Scientist: The target is an anti-sigma factor antagonist from Nonomuraea, possibly just one domain of it. Here are the target and the 71-residue binder we start from.
Target: MAMLETVPAGRAGPSAPTIVHLSGEIDILTSKALRIQLLDALRSCTNTLIIDLSQVSFCDASGLTILIGIQNRARAMGIVLALTEPRPYMSRLLHITGLNRSFAMAT
Starting binder: MDEKIKKLFKYFKIFKENFKPSDEEDQEIVRILFKVSEEIAKNLESWKNYPENVEKFLESTIEFIEKLFKQ

Computed backbone of the complex, before any changes:
């Protein structure tokens, strides 16, 4: 089950990034709830949304659909979407799909 | 896993020649899903540590494409 945890990076400036932490498996069972939560995070975000993938163990075709859709929405809103700390499986998927080149990768 | 990859390549051929989903996002997703399937097929050794993840991914890809053909 994937879980989302939103932690504002800071309160010091108007451009502080919003960080969401995903965990577990992103699949057909979790993807609808995840999409809603990510859209809500985008609405609260000012400049940058960082998605922390460090606790994500799996992503299937429905999960990729969600990530592509969120990227398209963020771009339309002028928000930079960044992915960070993908595990080896996710990193391989992101490289093949080109999503690592379409998203800003936070270091 | 070979059987699922063969099935996906059959769908890809049909998709390229005949099937045109009206939603451009669906078309983009299908191309990406086939790109992943091709990479797995070309480099099976590099995916040997994730056999269950790969099987689940390929099955979900088949299900997604089958839903598009039924629309």
């Amino acid at each position: 089950m994937a879980m989302l945890e939103t932690v504002p990076a800071g309160r010091a400036g108007p451009s502080a990034p919003t960080i969401v932490h995903l965990s577990g498996e992103i699949d057909i069972l979790t993807s609808k709830a995840l999409r809603i939560q990510l859209l809500d995070a985008l609405r609260s975000c000012t400049n940058t949304l960082i998605i922390d993938l460090s606790q994500v163990s799996f992503c299937d075709a429905s999960g990729l659909t969600i990530l592509i859709g969120i990227q398209n929405r963020a771009r339309a809103m002028g928000i930079v979407l960044a992915l960070t700390e993908p595990r080896p499986y996710m990193s391989r998927l992101l490289h093949i799909t080109g999503l690592n080149r379409s998203f800003a990768m936070a270091t | 896993m070979d059987e699922k990859i063969k099935k996906l390549f059959k769908y890809f051929k049909i998709f390229k020649e005949n099937f045109k989903p009206s939603d451009e996002e669906d078309q983009e997703i299908v191309r990406i899903l086939f790109k992943v399937s091709e990479e797995i097929a070309k480099n099976l050794e590099s995916w040997k540590n994730y056999p269950e993840n790969v099987e689940k991914f390929l099955e979900s890809t088949i299900e997604f494409i089958e839903k598009l053909f039924k629309q």
The structures are computed, and so is the effect of each mutation, which is inferred from how favorably a prediction model rates the interface; nothing here is measured.

Scientist: The first mutation is I32K, in the binder's second helix. I32 lies against the target's I68 and T97. Which way does binding move?

Colleague: Predicted binding deteriorates, by a large margin, so the starting design remains the current lead. The model no longer places this mutant with confidence, so there are no new contacts to read. A likely reason is that lysine brings a charge to a spot where isoleucine was meeting the oily side chain of I68.

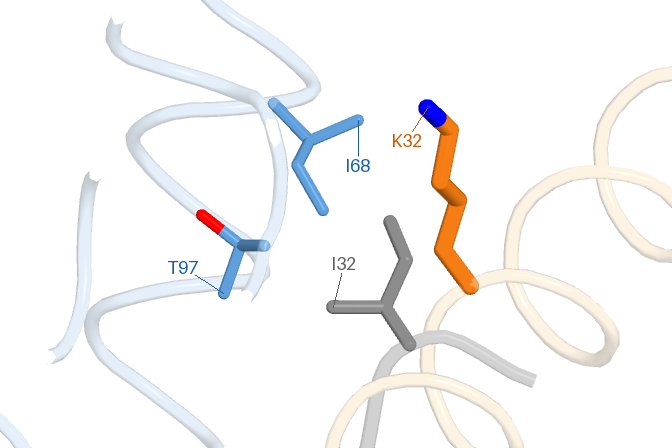
Close-up of I32K laid onto the earlier design's pose, with the old side chain in gray, the new one in orange and the target's I68 and T97 in blue. Only one of the repeated predictions is pictured each time, with dashes for its possible hydrogen bonds; the text counts only contacts that most of the models share.

Scientist: Next is V36P, one turn further along the same helix. V36 touches the target's L93 and I96. How does the mutant rank against the current lead?

Colleague: It is predicted to rank far below the lead, which stays as it was. Again the model gives no pose it trusts. Proline fits poorly in the middle of a helix, so the damage probably reaches beyond this one side chain.

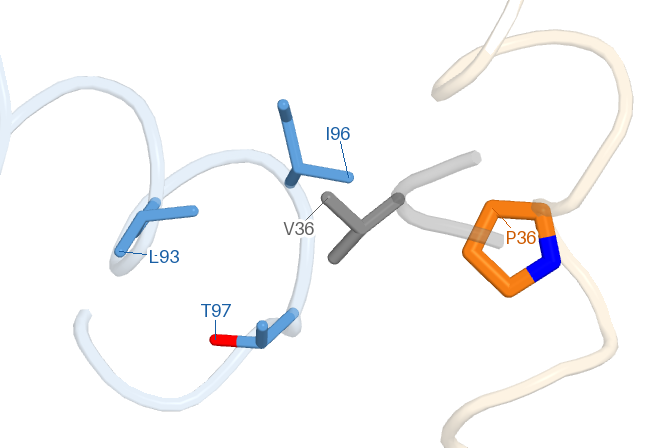
Close-up of V36P laid onto the earlier design's pose, with the target's L93, I96 and T97.

Scientist: Now K56D, in the third helix. K56 forms a salt bridge with the target's E25 and rests on its F58. Does aspartate give better affinity than the lead has?

Colleague: No, the predicted affinity is much poorer, and the lead is kept. No reliable contacts can be read for D56. The charge offers a simple explanation: a negative side chain now faces the target's negative E25, so attraction probably turns into repulsion.

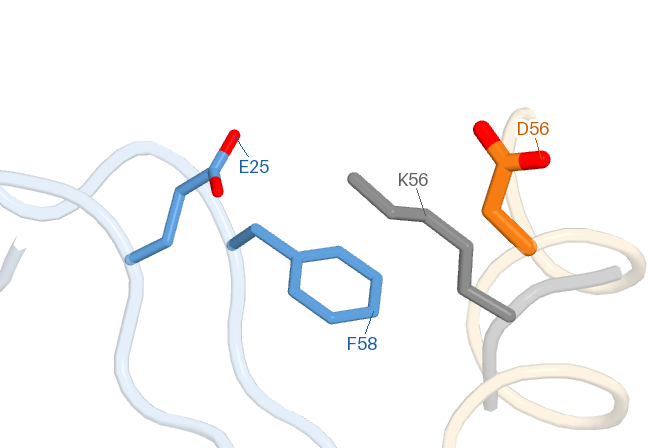
Close-up of K56D, with the target's E25 and F58.

Scientist: Then S60V, also in the third helix. S60 sits against the target's D60, and its side chain hydrogen-bonds to the backbone of A61. What does valine do to affinity?

Colleague: It probably lowers it, and the predicted drop is large. The lead doesn't change. The mutant's pose is too uncertain to interpret, but valine cannot make that hydrogen bond, and it puts an oily surface near a charged aspartate.

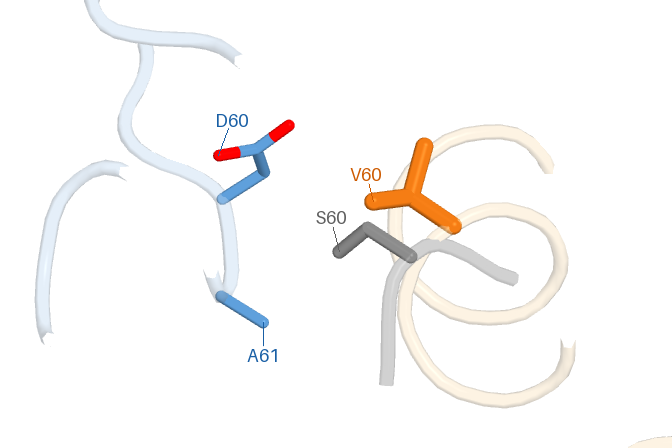
Close-up of S60V laid onto the earlier design's pose, with the target's D60 and A61.

Scientist: What about N53S, near the start of the third helix? N53 touches the target's F58 and Y89, and its side chain hydrogen-bonds to the backbone of S57. What is the impact on binding strength?

Colleague: Binding strength is predicted to fall sharply, so N53 stays in the lead. There is no dependable pose for S53. Serine is still polar but shorter, so it may not cover the same contacts.

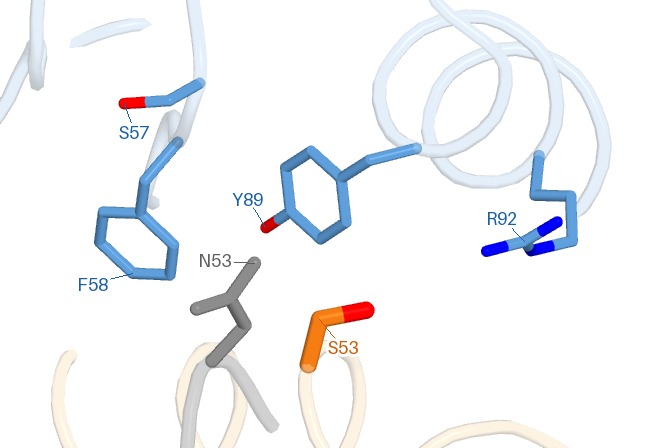
Close-up of N53S, with the target's S57, F58, Y89 and R92.

Scientist: Next, Y50F, in the loop before the third helix. Y50 meets the target's P88, Y89 and R92. Which direction does this one go?

Colleague: Downward: the model expects weaker binding, a clear loss though not among the largest. The lead stands. F50 still reaches P88 and Y89 but loses R92, perhaps because the ring has lost its polar hydroxyl. Two hydrogen bonds elsewhere also disappear, from the binder's K35 to the backbone of I96 and from its S60 to the backbone of A61.

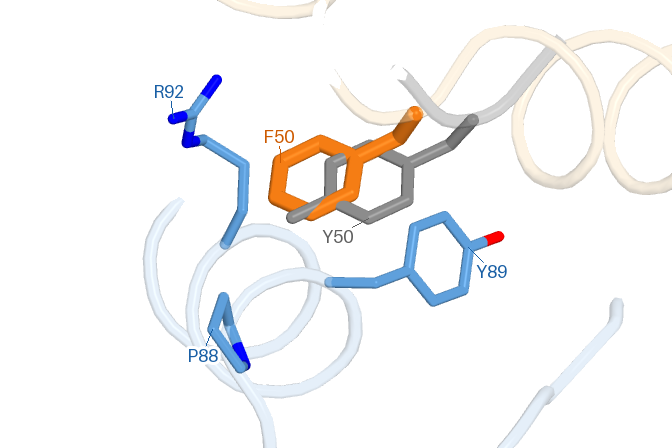
Close-up of Y50F, with the target's P88, Y89 and R92.

Scientist: Now I29V, in the second helix, where I29 rests on the target's T65. Where does the mutant rank?

Colleague: Above the lead, by a clear predicted margin, so V29 is carried forward. V29 keeps the T65 contact. Elsewhere, the binder's E25 gains a hydrogen bond to the target's N72, while K35 loses its bond to the backbone of I96. Valine is slightly smaller and just as oily, which may suit the site, but the contacts explain the gain only in part.

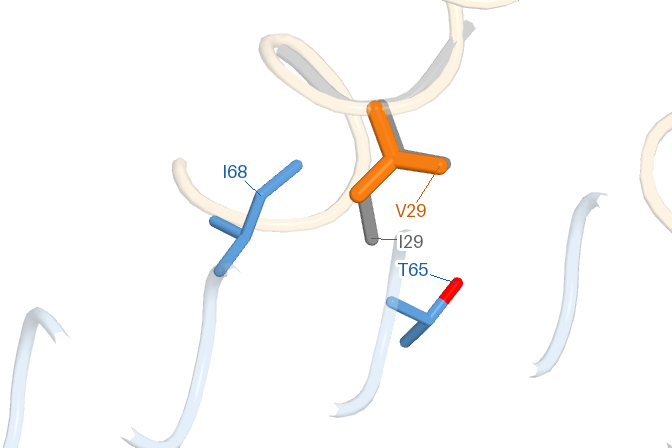
Close-up of I29V, with the target's T65 and I68.

Scientist: On that new lead, N53F. N53 still touches F58 and Y89 on the target, though its hydrogen bond to S57 is no longer seen. Does phenylalanine give better affinity?

Colleague: No, affinity is predicted to be far poorer, and N53 is retained. The model has no firm pose for F53. Phenylalanine is much bulkier and lacks asparagine's polar group, and either change could be to blame.

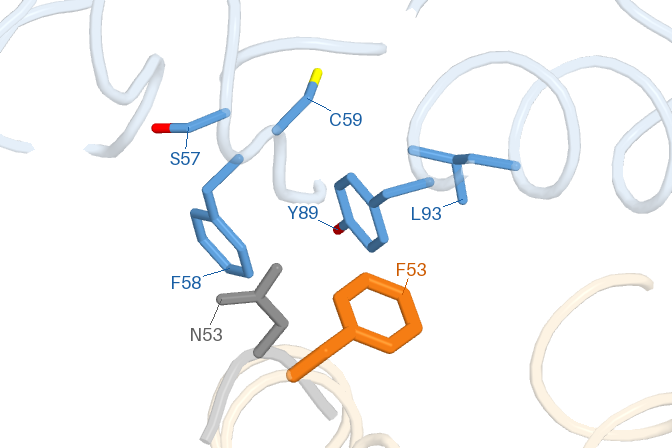
Close-up of N53F, with the target's S57, F58, C59, Y89 and L93.

Scientist: S46E comes next, in the loop after the second helix. The backbone of S46 hydrogen-bonds to the target's R92. How does glutamate change affinity?

Colleague: It probably lowers it, by a lot, so S46 stays. E46 holds no lasting contact with the target, even though its charge is opposite to that of R92. Y50 now touches R92, and the binder's T61 and F64 reach A61, but E25 loses N72, V36 loses I96 and W47 loses Y89. The larger, charged side chain may disturb a loop that had settled well.

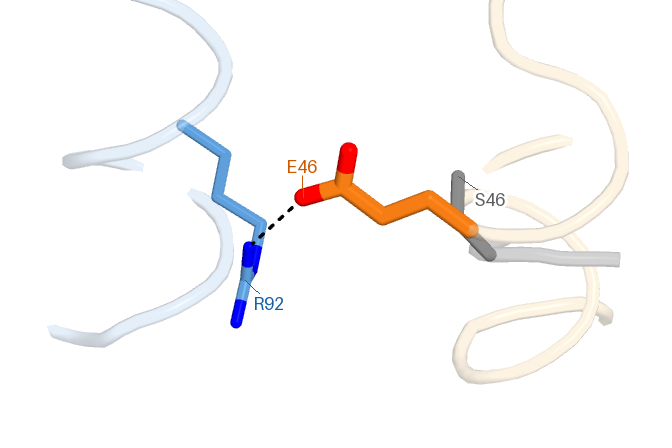
Close-up of S46E, with the target's R92.

Scientist: Back to position 56, this time K56R. K56 pairs with the target's E25 and lies on F58. What happens to binding strength?

Colleague: It is predicted to increase clearly, and R56 joins V29 in the lead. R56 keeps E25 and F58 and adds a salt bridge to the target's D27. The binder's E28 also gains a hydrogen bond to N72. Arginine keeps the positive charge on a longer side chain, which probably helps it serve both acids.

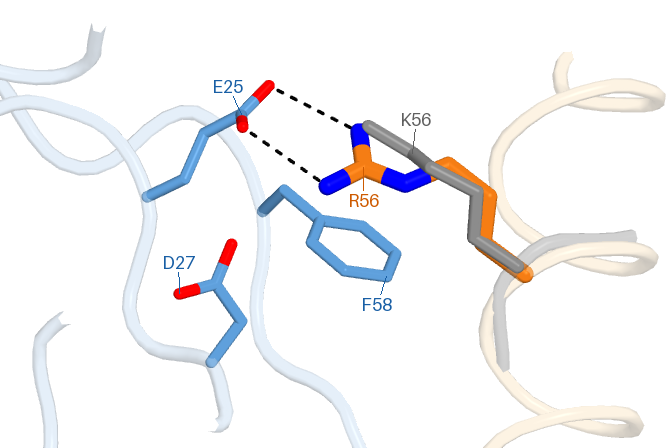
Close-up of K56R, with the target's E25, D27 and F58.

Scientist: Now L44P, in the loop after the second helix. L44 has no steady contact with the target. Which way does binding go?

Colleague: Upward, and clearly so in the prediction, so P44 is carried forward too. P44 doesn't touch the target either, and V36 even loses its contact with I96. The contacts don't explain the gain. Proline is rigid, so it may steady the loop, but that is a guess.

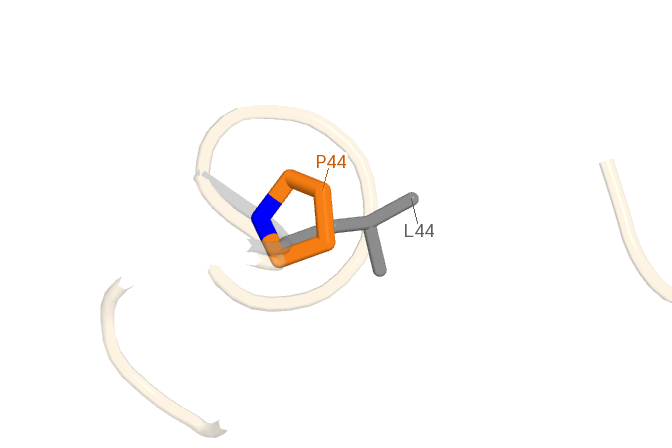
Close-up of L44P, with no target residue close enough to be drawn.

Scientist: E59Q, in the third helix, is another position without steady target contact. How does it rank?

Colleague: About level with the lead in the prediction, so E59 is kept. Q59 makes no steady contact either. Removing a charge that meets nothing on the target would be expected to matter little.

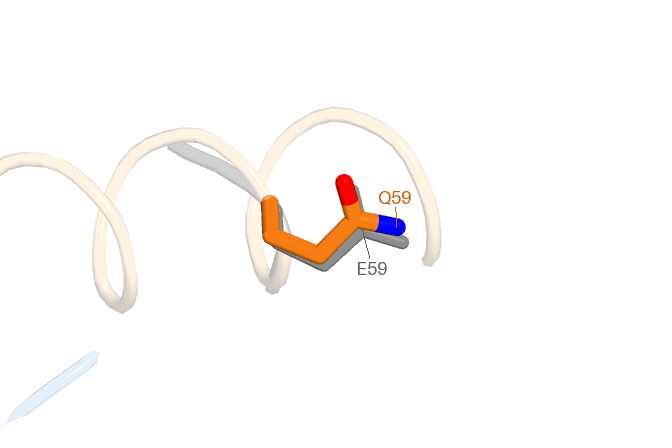
Close-up of E59Q, with no target residue close enough to be drawn.

Scientist: Position 29 again, now V29H. In the current lead, V29 touches the target's T65 and I68. Does histidine improve affinity?

Colleague: No, the predicted affinity is much poorer, and V29 remains. H29 keeps T65 but loses I68. The binder's E28 also leaves I68, and its E25 drops the hydrogen bond to N72. Histidine is more polar than valine, so it is probably a poor partner for oily I68.

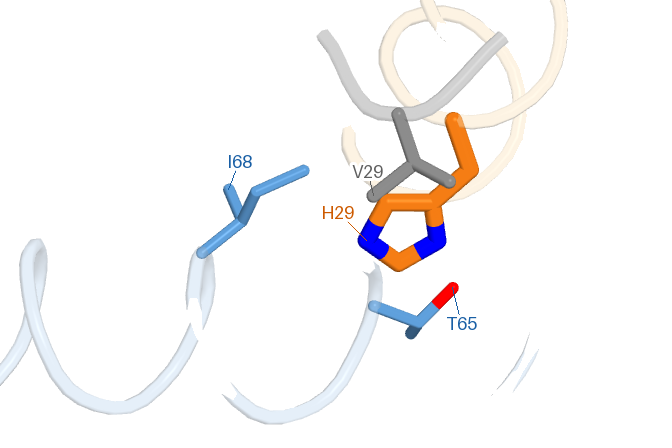
Close-up of V29H, with the target's T65 and I68.

Scientist: N53F is tried again, now with V29, P44 and R56 in place. N53 touches F58 and Y89. What does it do to affinity this time?

Colleague: It probably lowers it, again by a large margin, so N53 stays. This time there is a pose to read: F53 keeps F58 and Y89 and adds L93. The binder's E25 gains contact with G69, including a hydrogen bond to its backbone, while W47 loses Y89. These contacts don't account for so large a drop, though the loss of a polar group may contribute.

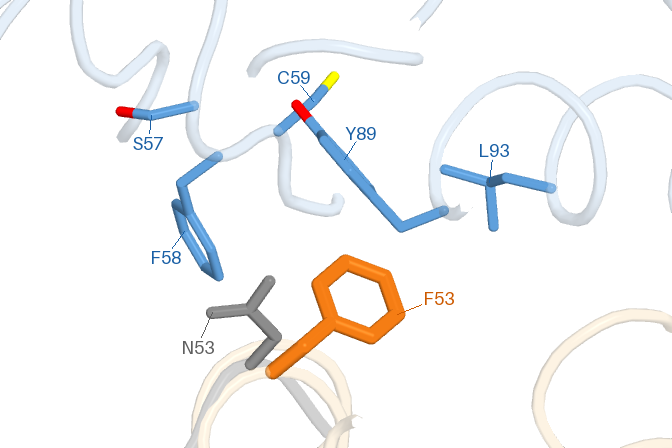
Close-up of N53F in the later lead, with the target's S57, F58, C59, Y89 and L93.

Scientist: Next, L33N, in the second helix. L33 sits against the target's A61. What is the impact on binding strength?

Colleague: Binding strength is predicted to drop heavily, and L33 is kept. N33 has only a faint contact with A61. E25 and E28 on the binder both lose their hydrogen bonds to N72, and V29 loses I68. Some contacts appear: E25 with T65, Y50 with P88, and a hydrogen bond from N53 to the backbone of S57. They don't seem to compensate. Polar asparagine is likely a poor match for A61's small, oily side chain.

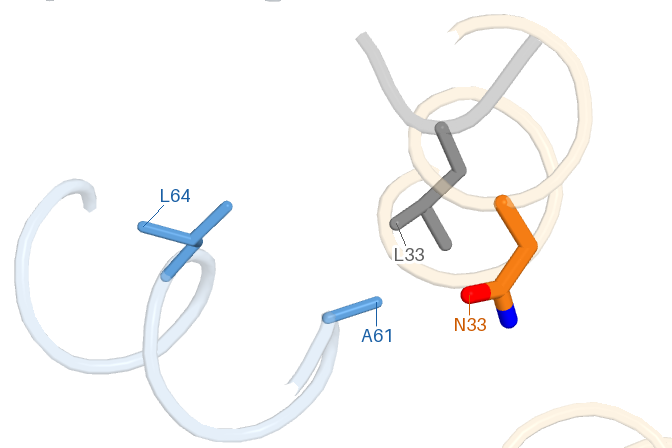
Close-up of L33N, with the target's A61 and L64.

Scientist: And T61V, in the third helix, where T61 only grazes the target's A61. Any change in direction?

Colleague: No directional change is predicted, so T61 stays in the lead. V61 grazes A61 just as lightly. K35 regains its contact with I96 and the hydrogen bond to that residue's backbone, while V36 trades L93 for I96. With so little contact at position 61, a small effect is unsurprising.

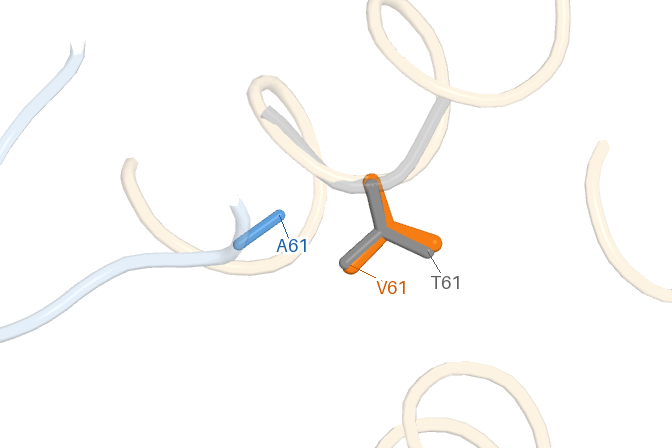
Close-up of T61V, with the target's A61.

Scientist: Which design stands at the end?

Colleague: The starting binder with I29V, K56R and L44P. It is predicted to bind far better than the start, and its modelled interface is confident.
Final binder: MDEKIKKLFKYFKIFKENFKPSDEEDQEVVRILFKVSEEIAKNPESWKNYPENVERFLESTIEFIEKLFKQ

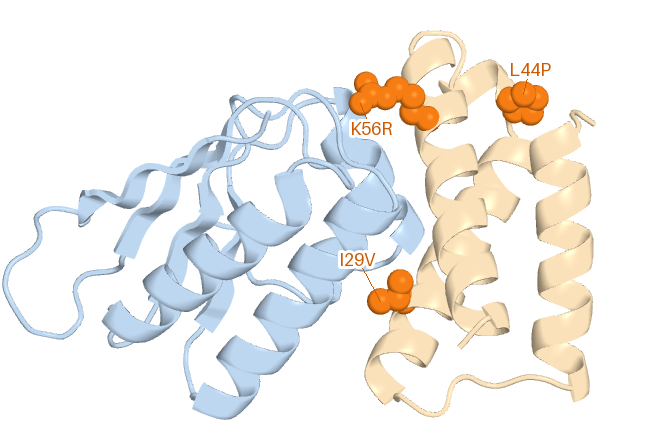
The whole final complex, with the target in pale blue, the binder in pale orange and the changed side chains V29, P44 and R56 as orange spheres.

Scientist: So what does this target want from a binder?

Colleague: The predictions favor an oily stripe along the second helix: valine at 29, isoleucine at 32, leucine at 33 and valine at 36, facing the target's A61, T65, I68, L93 and T97. Avoid charged or polar side chains there, as K32, N33 and H29 suggest, and avoid proline at 36.

Scientist: And the rest of the interface?

Colleague: Position 56 needs a positive charge, preferably arginine, to meet the target's E25 and D27; a negative one is predicted to be very costly. Serine at 60 suits D60 and the backbone of A61. Keep asparagine at 53, since both a shorter and a bulkier replacement look much worse, though the reason is unsettled. In the loops, tyrosine at 50 is favored over phenylalanine, and serine at 46 over glutamate. Proline at 44 helps in the prediction without touching the target. W47 and F57 make broad contacts but were never varied, so their importance is only presumed. Positions 59 and 61 appear tolerant of the one change tried at each.